An aspartate, set in a loop near several leucine side chains, gives this site its character: a negative charge beside a largely nonpolar surface. The target is a putative pre-16S rRNA nuclease from Candidatus Marinimicrobia, or possibly one domain of it. Every structure and binding effect described here was computed, and none was measured.

Target sequence: MHYEANPPRSIQIFVLFSRHTCESHILRDPGRILSIDYGEKRIGLAITDPLAITARGFQTLINKDREGLLRNLVDIINSNEIKKIVIGIPYSLDGSIGQMAERVKKFGKELSTKTDVEIEEWPEEYSSEDAKKELRKLGVDFRKDKGKVDRMAAALVLRSYLNAQPLTESL

Starting binder: QKKYKKKLKKLEKVLKILKKFAEENGFKKYKKKFKDIKETFKEIKKMDDEEIKEKYKKIKLYVAELEKLLKKEAQ

Predicted complex (target, then binder):
């Protein structure tokens, strides 16, 4: 449909998206989302692109010094302009809260005292074996760096979160 | 076949056209948006075709809205 017959071609790119014209939405930039895969020894982090469309493994932190860990996380939140945090909660198979899930919830509460960024709890549905499977699919060697598994586990949690969001809200 | 990889490649060409349009009209305030969406394309290109299908819907909508915004600014 060449509704605008005489505009200069450099201005007339409208034809490429003429079928997508009905919705008058304000262009939203949701910002980066950070996911946390809390473990006893290591914490895996994953991060989105600024449009919150894709998820990738980001960093692995050592879970040794709680105050230092929280300070490091705050620095990461600020330097990457994180707009939301997703914490994976490892609920038991029957949906009950086990000791590890309680530890993760407690950690989330501690973090919330250090930042104004929204923290959302999200069910962790992936095992370390699921993370290893994804890494093998991508051709990534993780044998010498277990941190890659932690980072991929965090990415799977974040991917699950993104896939559950309605299309219009994630824009 | 690689249906969505091809669609993504075509959409990336549209993005290049939009970027050139913004530059030619001196719309410098969109520079960060183009940098951000380029990062998203880079990440999606690493995926297999089935995973691209889901992400393609989202990024196509963003590119379409960006086109509308740029056209309105040029008026």
């Amino acid at each position: 449909m060449h509704y605008e017959a005489n505009p200069p071609r450099s201005i007339q790119i409208f034809v490429l998206f003429s079928r997508h014209t009905c919705e008058s939405h304000i262009l939203r930039d949701p910002g980066r989302i950070l996911s946390i895969d809390y473990g006893e020894k290591r914490i895996g982090l994953a991060i989105t692109d600024p449009l919150a469309i894709t998820a990738r493994g980001f960093q692995t932190l050592i879970n040794k010094d709680r105050e230092g860990l929280l300070r490091n996380l705050v620095d990461i939140i600020n330097s990457n302009e994180i707009k939301k945090i997703v914490i994976g909660i490892p609920y038991s198979l029957d949906g009950s809260i086990g000791q590890m899930a309680e530890r993760v919830k407690k950690f989330g509460k501690e973090l919330s005292t250090k930042t104004d960024v929204e923290i959302e709890e999200w069910p962790e549905e992936y095992s370390s074996e699921d993370a290893k499977k994804e890494l093998r699919k991508l051709g990534v060697d993780f044998r010498k760096d277990k941190g890659k598994v932690d980072r991929m586990a965090a990415a799977l949690v974040l991917r699950s979160y993104l896939n559950a969001q309605p299309l219009t809200e994630s824009l | 076949q690689k249906k969505y990889k091809k669609k993504l490649k075509k959409l990336e060409k549209v993005l290049k056209i939009l970027k050139k349009f913004a530059e030619e009209n001196g719309f410098k305030k969109y520079k960060k948006k183009f940098k951000d969406i380029k990062e998203t394309f880079k990440e999606i290109k690493k995926m297999d075709d089935e995973e691209i299908k889901e992400k393609y819907k989202k990024i196509k909508l963003y590119v379409a809205e960006l086109e509308k915004l740029l056209k309105k600014e040029a008026q």

The binder had 75 residues and three helices. Each round mutated the parent, the best design up to that point.

## Round 1: Y62->H

Binder Y62, in helix 3, lay against target L27 and L51. With histidine there, predicted binding was unchanged, and the parent was kept. The pose shifted, but H62 touched both leucines, suggesting that a smaller aromatic ring could serve in this setting.

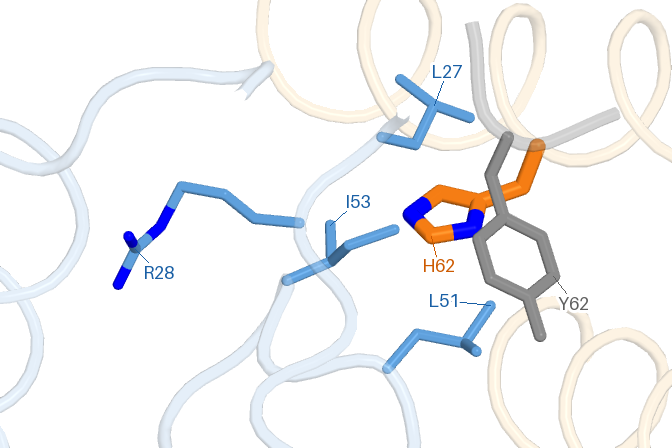
Y62->H beside target L27, R28, L51 and I53, with the old side chain gray, the new one orange and target residues blue. Dashes in these pictures mark polar contacts in a single prediction; the description keeps to bonds found in a majority of the models.

## Round 2: D36->S

Binder D36, in helix 2, touched target P50 and sat close to the like charge of target D29. Serine was expected neither to help nor to hurt, and was not adopted. S36 kept the P50 contact, so removing the repulsion was apparently not enough by itself.

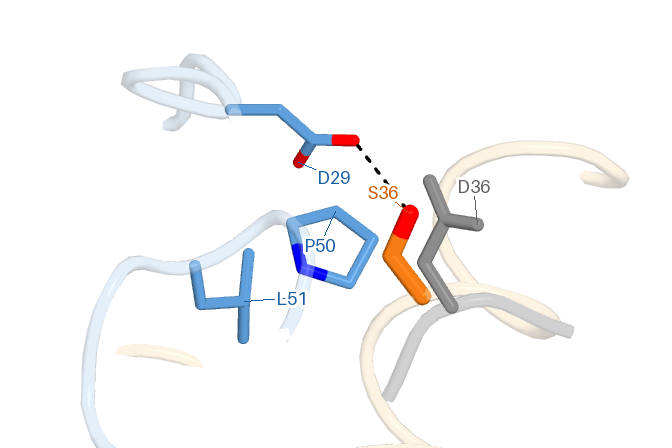
D36->S near target D29, P50 and L51.

## Round 3: K46->I/K68->Q

Binder K46, in helix 2, had no steady target contact, while K68, in helix 3, grazed target T21, E23 and S24. The pair left predicted binding about the same and was dropped. I46 made no lasting contact and Q68 only brushed target C22, consistent with peripheral positions.

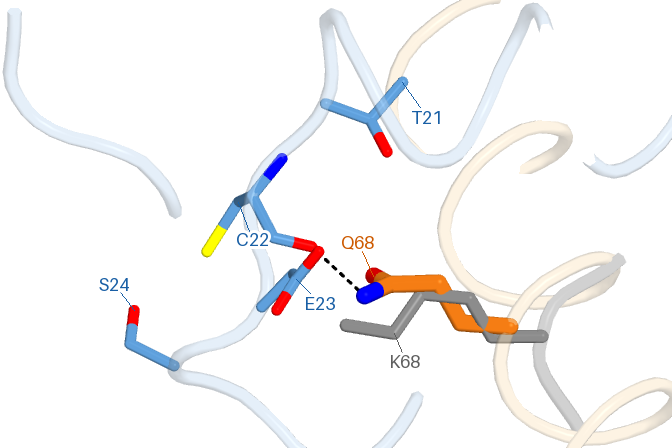
K68->Q near target T21, C22, E23 and S24.

## Round 4: Y62->R

Arginine replaced the binder tyrosine that rested on target L27 and L51. This was predicted to impair binding severely, so Y62 stayed. In a shifted pose, R62 touched both leucines and target P30 and hydrogen-bonded to the backbone of target R28. Despite the added contacts, a flexible, charged chain probably suited this nonpolar patch less well than a ring.

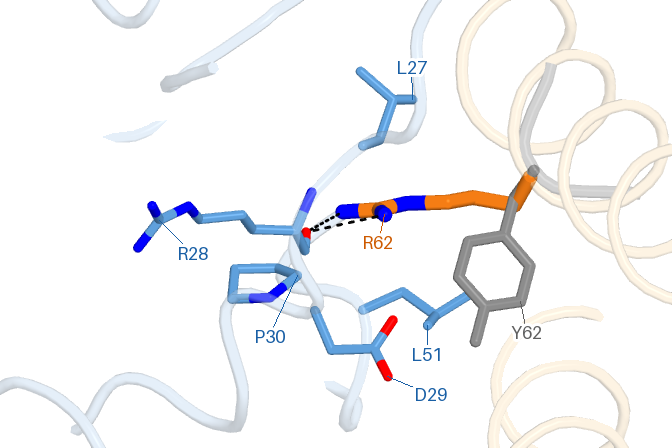
Y62->R among target L27, R28, D29, P30 and L51.

## Round 5: D36->N

The binder aspartate beside target P50 and D29 was exchanged for its amide. Predicted binding was greatly improved, and this design became the parent. N36 hydrogen-bonded to D29 and packed against target P50 and L51. Nearby, binder K33 gained a hydrogen bond to the backbone of target L27, and binder Y62 reached D29. Serine had also removed the charge, so the likely advantage of asparagine was having the reach to donate a hydrogen bond to the carboxylate.

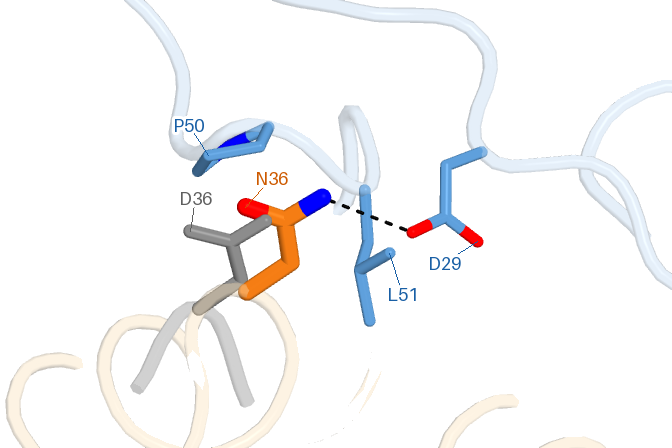
D36->N with target D29, P50 and L51.

## Round 6: K10->E/I44->M

Binder K10, in helix 1, had no regular target contact, and I44, in helix 2, rested on target T54. The double mutant was expected to be a stronger binder and became the parent. E10 also lacked contacts, and M44 only grazed target I53 and T54. Binder K55 gained packing on T54 but lost its hydrogen bond to the I53 backbone. These contacts do not explain the gain, and neither mutation can be credited alone.

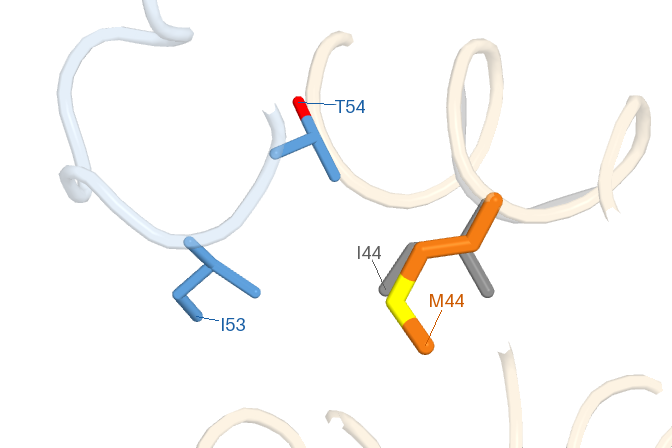
I44->M beside target I53 and T54.

## Round 7: A64->Q/K68->L

In binder helix 3, A64 lightly touched target F17, and K68 skimmed target C22 and H25. Predicted binding was reduced, and the pair was discarded. Q64 packed on target H20 and L68 on H25, while binder L66 lost target L27. The new contacts may have come at the expense of that nonpolar packing.

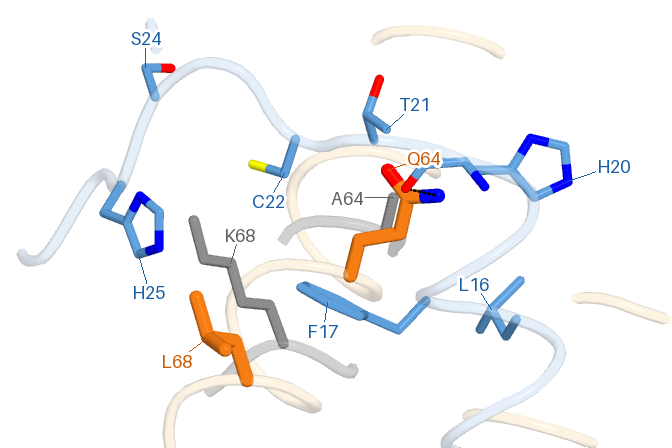
A64->Q/K68->L near target F17, H20, C22 and H25.

## Round 8: A64->Q

Binder A64, at the fringe of target F17, was now mutated alone. Predicted binding was unchanged, and the parent stood. The pose moved and Q64 found no steady partner. The previous loss therefore probably involved K68->L, alone or in combination.

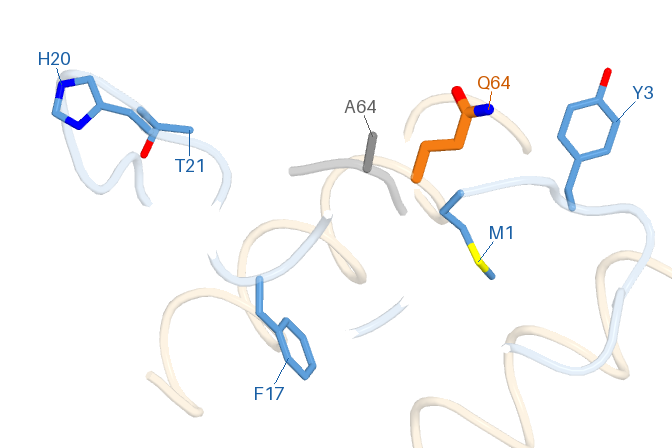
A64->Q near target F17, H20 and T21.

## Round 9: I17->Q

Binder I17, in helix 1, packed against target I13. Glutamine was expected to make little difference and was not kept. The pose shifted and Q17 had no stable contact, implying that this nonpolar pairing was dispensable.

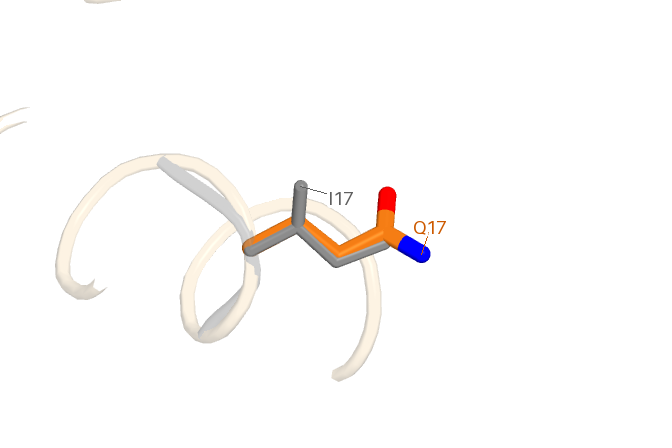
I17->Q, with the old binder laid onto the new pose and no target residue close enough to draw.

## Round 10: L61->K/A64->Q

Binder L61, in helix 3, lay on target L167 and L171, and A64 grazed target F17. Together the mutations left predicted binding unchanged, so the parent remained. In an altered pose, K61 only brushed target L167 and T168, and Q64 held no contact. Close packing at position 61 seemed to matter little.

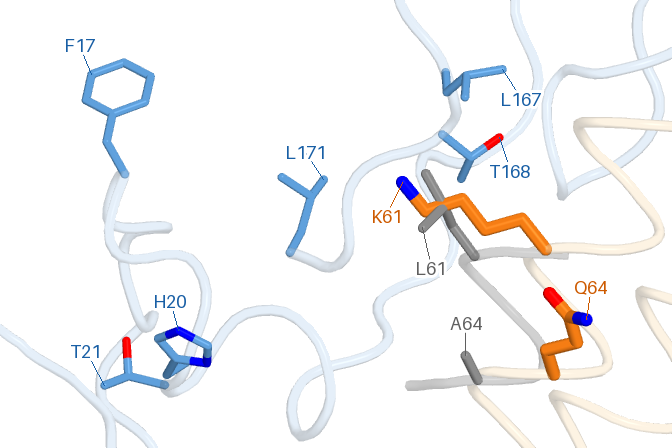
L61->K/A64->Q near target F17, H20, L167, T168 and L171.

## Round 11: K57->Q/Y62->H

Binder K57, in helix 3, touched target L167. In this parent, Y62 packed on target L27, D29, L51 and L171 and hydrogen-bonded to D29. The mutant was expected to be a much weaker binder and was set aside.

The pose shifted. Q57 retained L167, but H62 kept only L27 and L51, and binder K33 and L66 both lost L27. Histidine had been tolerated in round 1, before tyrosine engaged D29, so losing that bond is a plausible cause, although a contribution from K57->Q cannot be excluded.

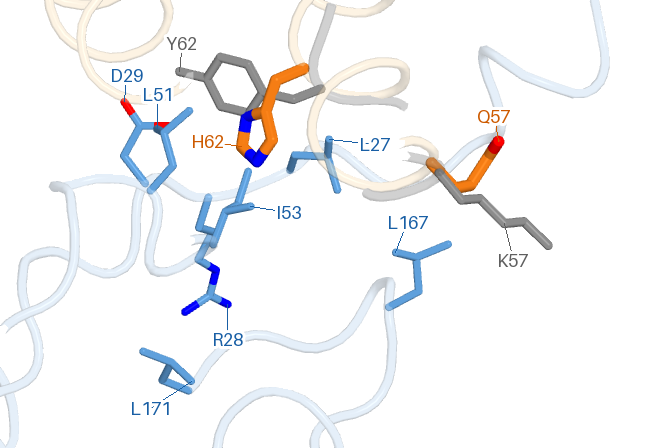
K57->Q/Y62->H with target L27, D29, L51, L167 and L171.

## Round 12: K6->N/I17->Q

In binder helix 1, K6 had no persistent contact and I17 touched target I13. The pair was predicted neither to improve nor to impair binding, and was dropped. The pose moved and neither new residue engaged the target, again suggesting a minor role for these positions.

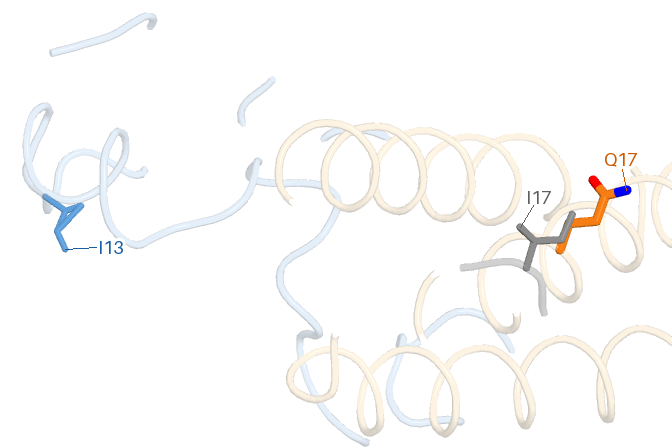
I17->Q near target I13.

## Round 13: I17->Q/A64->Q

Binder I17 rested on target I13, and A64 brushed target F17. With both replaced, predicted binding stayed level and the parent was retained. Neither glutamine made a steady contact in the shifted pose, so two individually neutral mutations also appeared neutral together.

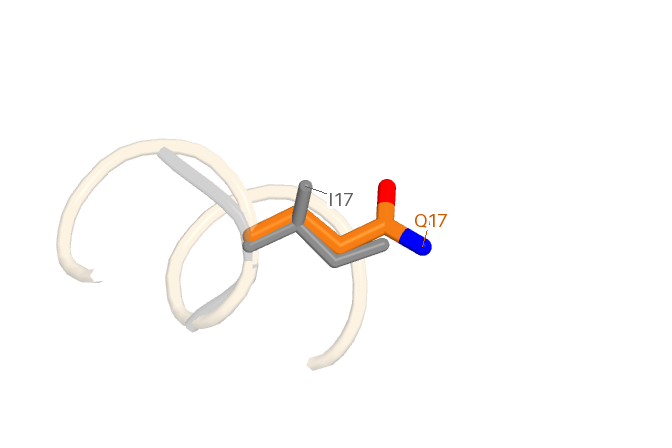
I17->Q, with the old binder overlaid on the new pose and no target residue within drawing range.

## Round 14: L61->K

Binder L61, which touched target L167 and L171, was mutated by itself. Lysine was expected to bind about as well and was not carried forward. K61 still packed on L171, perhaps because its methylene groups could stand in for part of the leucine.

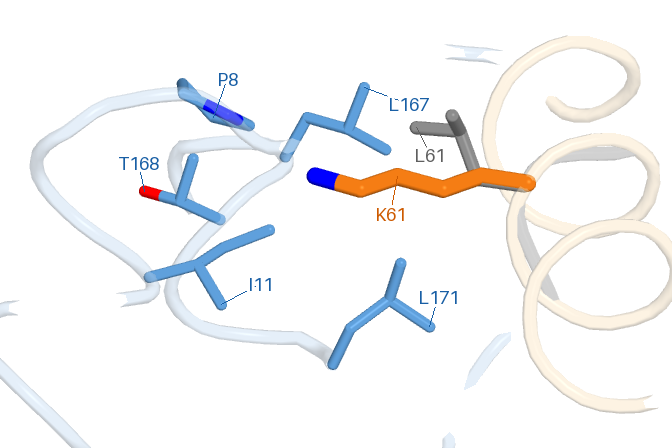
L61->K near target L167, T168 and L171, with the old binder laid onto the new pose.

## Round 15: V14->I

Binder V14, in helix 1, had no steady contact in this parent. Predicted binding was unchanged with isoleucine, and valine stayed. I14 reached target L16 and F17, and binder V63 also met F17. Extra nonpolar contact here apparently added little.

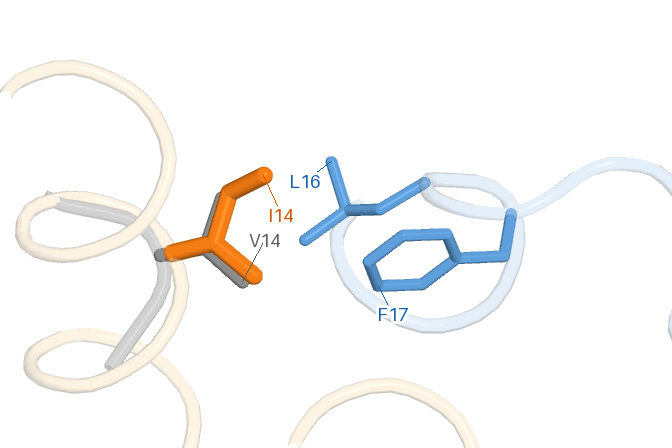
V14->I beside target L16 and F17.

## Round 16: Y62->Q

Glutamine replaced binder Y62, which touched three target leucines and hydrogen-bonded to target D29. The change was expected to hurt badly and was rejected. No reliable pose emerged, so new contacts could not be assigned. Glutamine can donate hydrogen bonds, but it presumably could not replace the ring's broad packing surface.

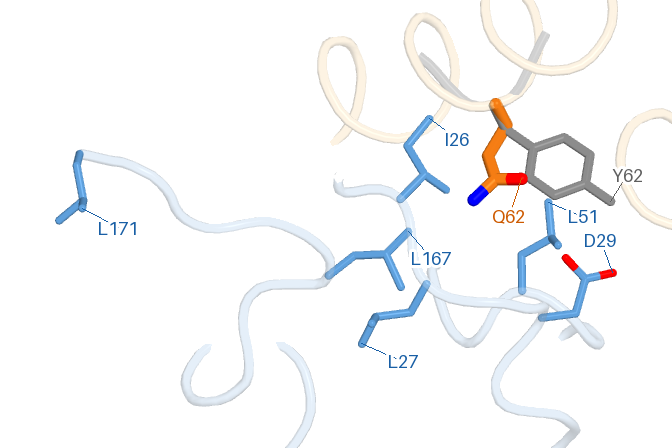
Y62->Q with target L27, D29, L51 and L171.

## Round 17: K20->A/K58->N

Binder K20, in helix 1, had no lasting contact, while K58, in helix 3, lay on target I53 and L167. Predicted binding was about the same, and the parent was kept. A20 remained unengaged, and N58 preserved both contacts and added a hydrogen bond to target S170. Binder Y62 lost target L171, so gains and losses may have balanced.

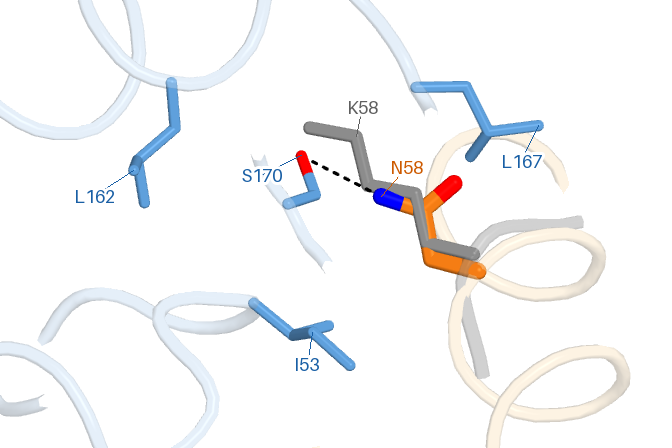
K58->N among target I53, L162, L167 and S170.

## Round 18: K33->R/F41->M

In binder helix 2, K33 formed a salt bridge with target D29, packed on target L27 and hydrogen-bonded to its backbone. F41 had no steady target contact. The pair was predicted to impair binding sharply and was not adopted.

R33 only grazed L27, M41 made no regular contact, and binder Y62 lost its hydrogen bond to D29. The bulkier arginine may have disrupted this polar cluster despite keeping the charge. However, F41->M could have altered the binder's own packing, and the two were not tested separately.

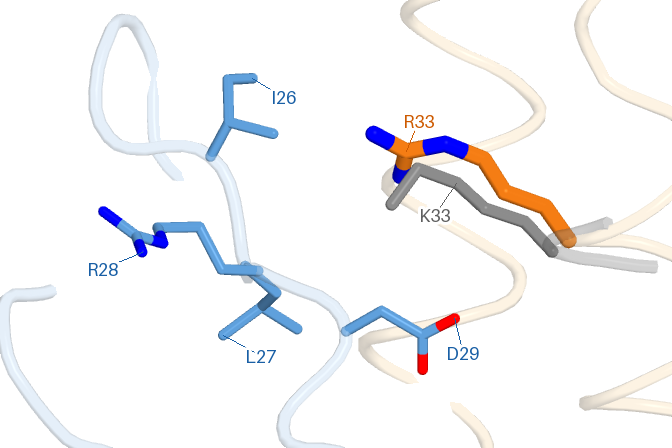
K33->R beside target I26, L27, R28 and D29.

## The final design

The best design was the one from round 6, carrying K10->E/D36->N/I44->M. Its interface was modelled with confidence, and it was expected to be a much stronger binder than the starting sequence.

Final binder: QKKYKKKLKELEKVLKILKKFAEENGFKKYKKKFKNIKETFKEMKKMDDEEIKEKYKKIKLYVAELEKLLKKEAQ

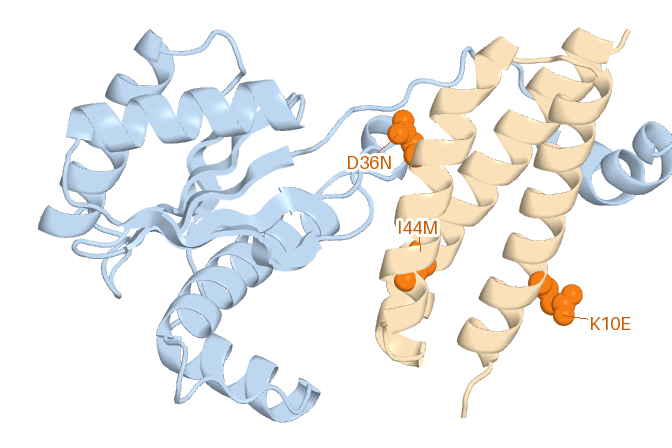
The final complex, with the target pale blue, the binder pale orange and side chains that differ from the start shown as orange spheres.

## What the target wants

The predictions favored a binder that surrounded target D29 with hydrogen-bond donors while covering target L27 and L51. Binder N36 supplied an amide, K33 a positive charge, and Y62 both a hydroxyl and an aromatic face.

Around this center, binder I37, L66 and L69 provided nonpolar cover for the two leucines, and T40 hydrogen-bonded to target D49. Binder E39 paired with target R32 and R56, and E51 with target R159, although these supporting positions were never mutated. Binder positions 14, 17, 58, 61 and 64 tolerated the substitutions tried without predicted gain.

The predictions argued against an acid at binder position 36, where serine was no better, and against arginine or glutamine at 62. Histidine at 62, arginine at 33 and leucine at 68 also warrant caution, though each lowered predicted binding only alongside a second mutation.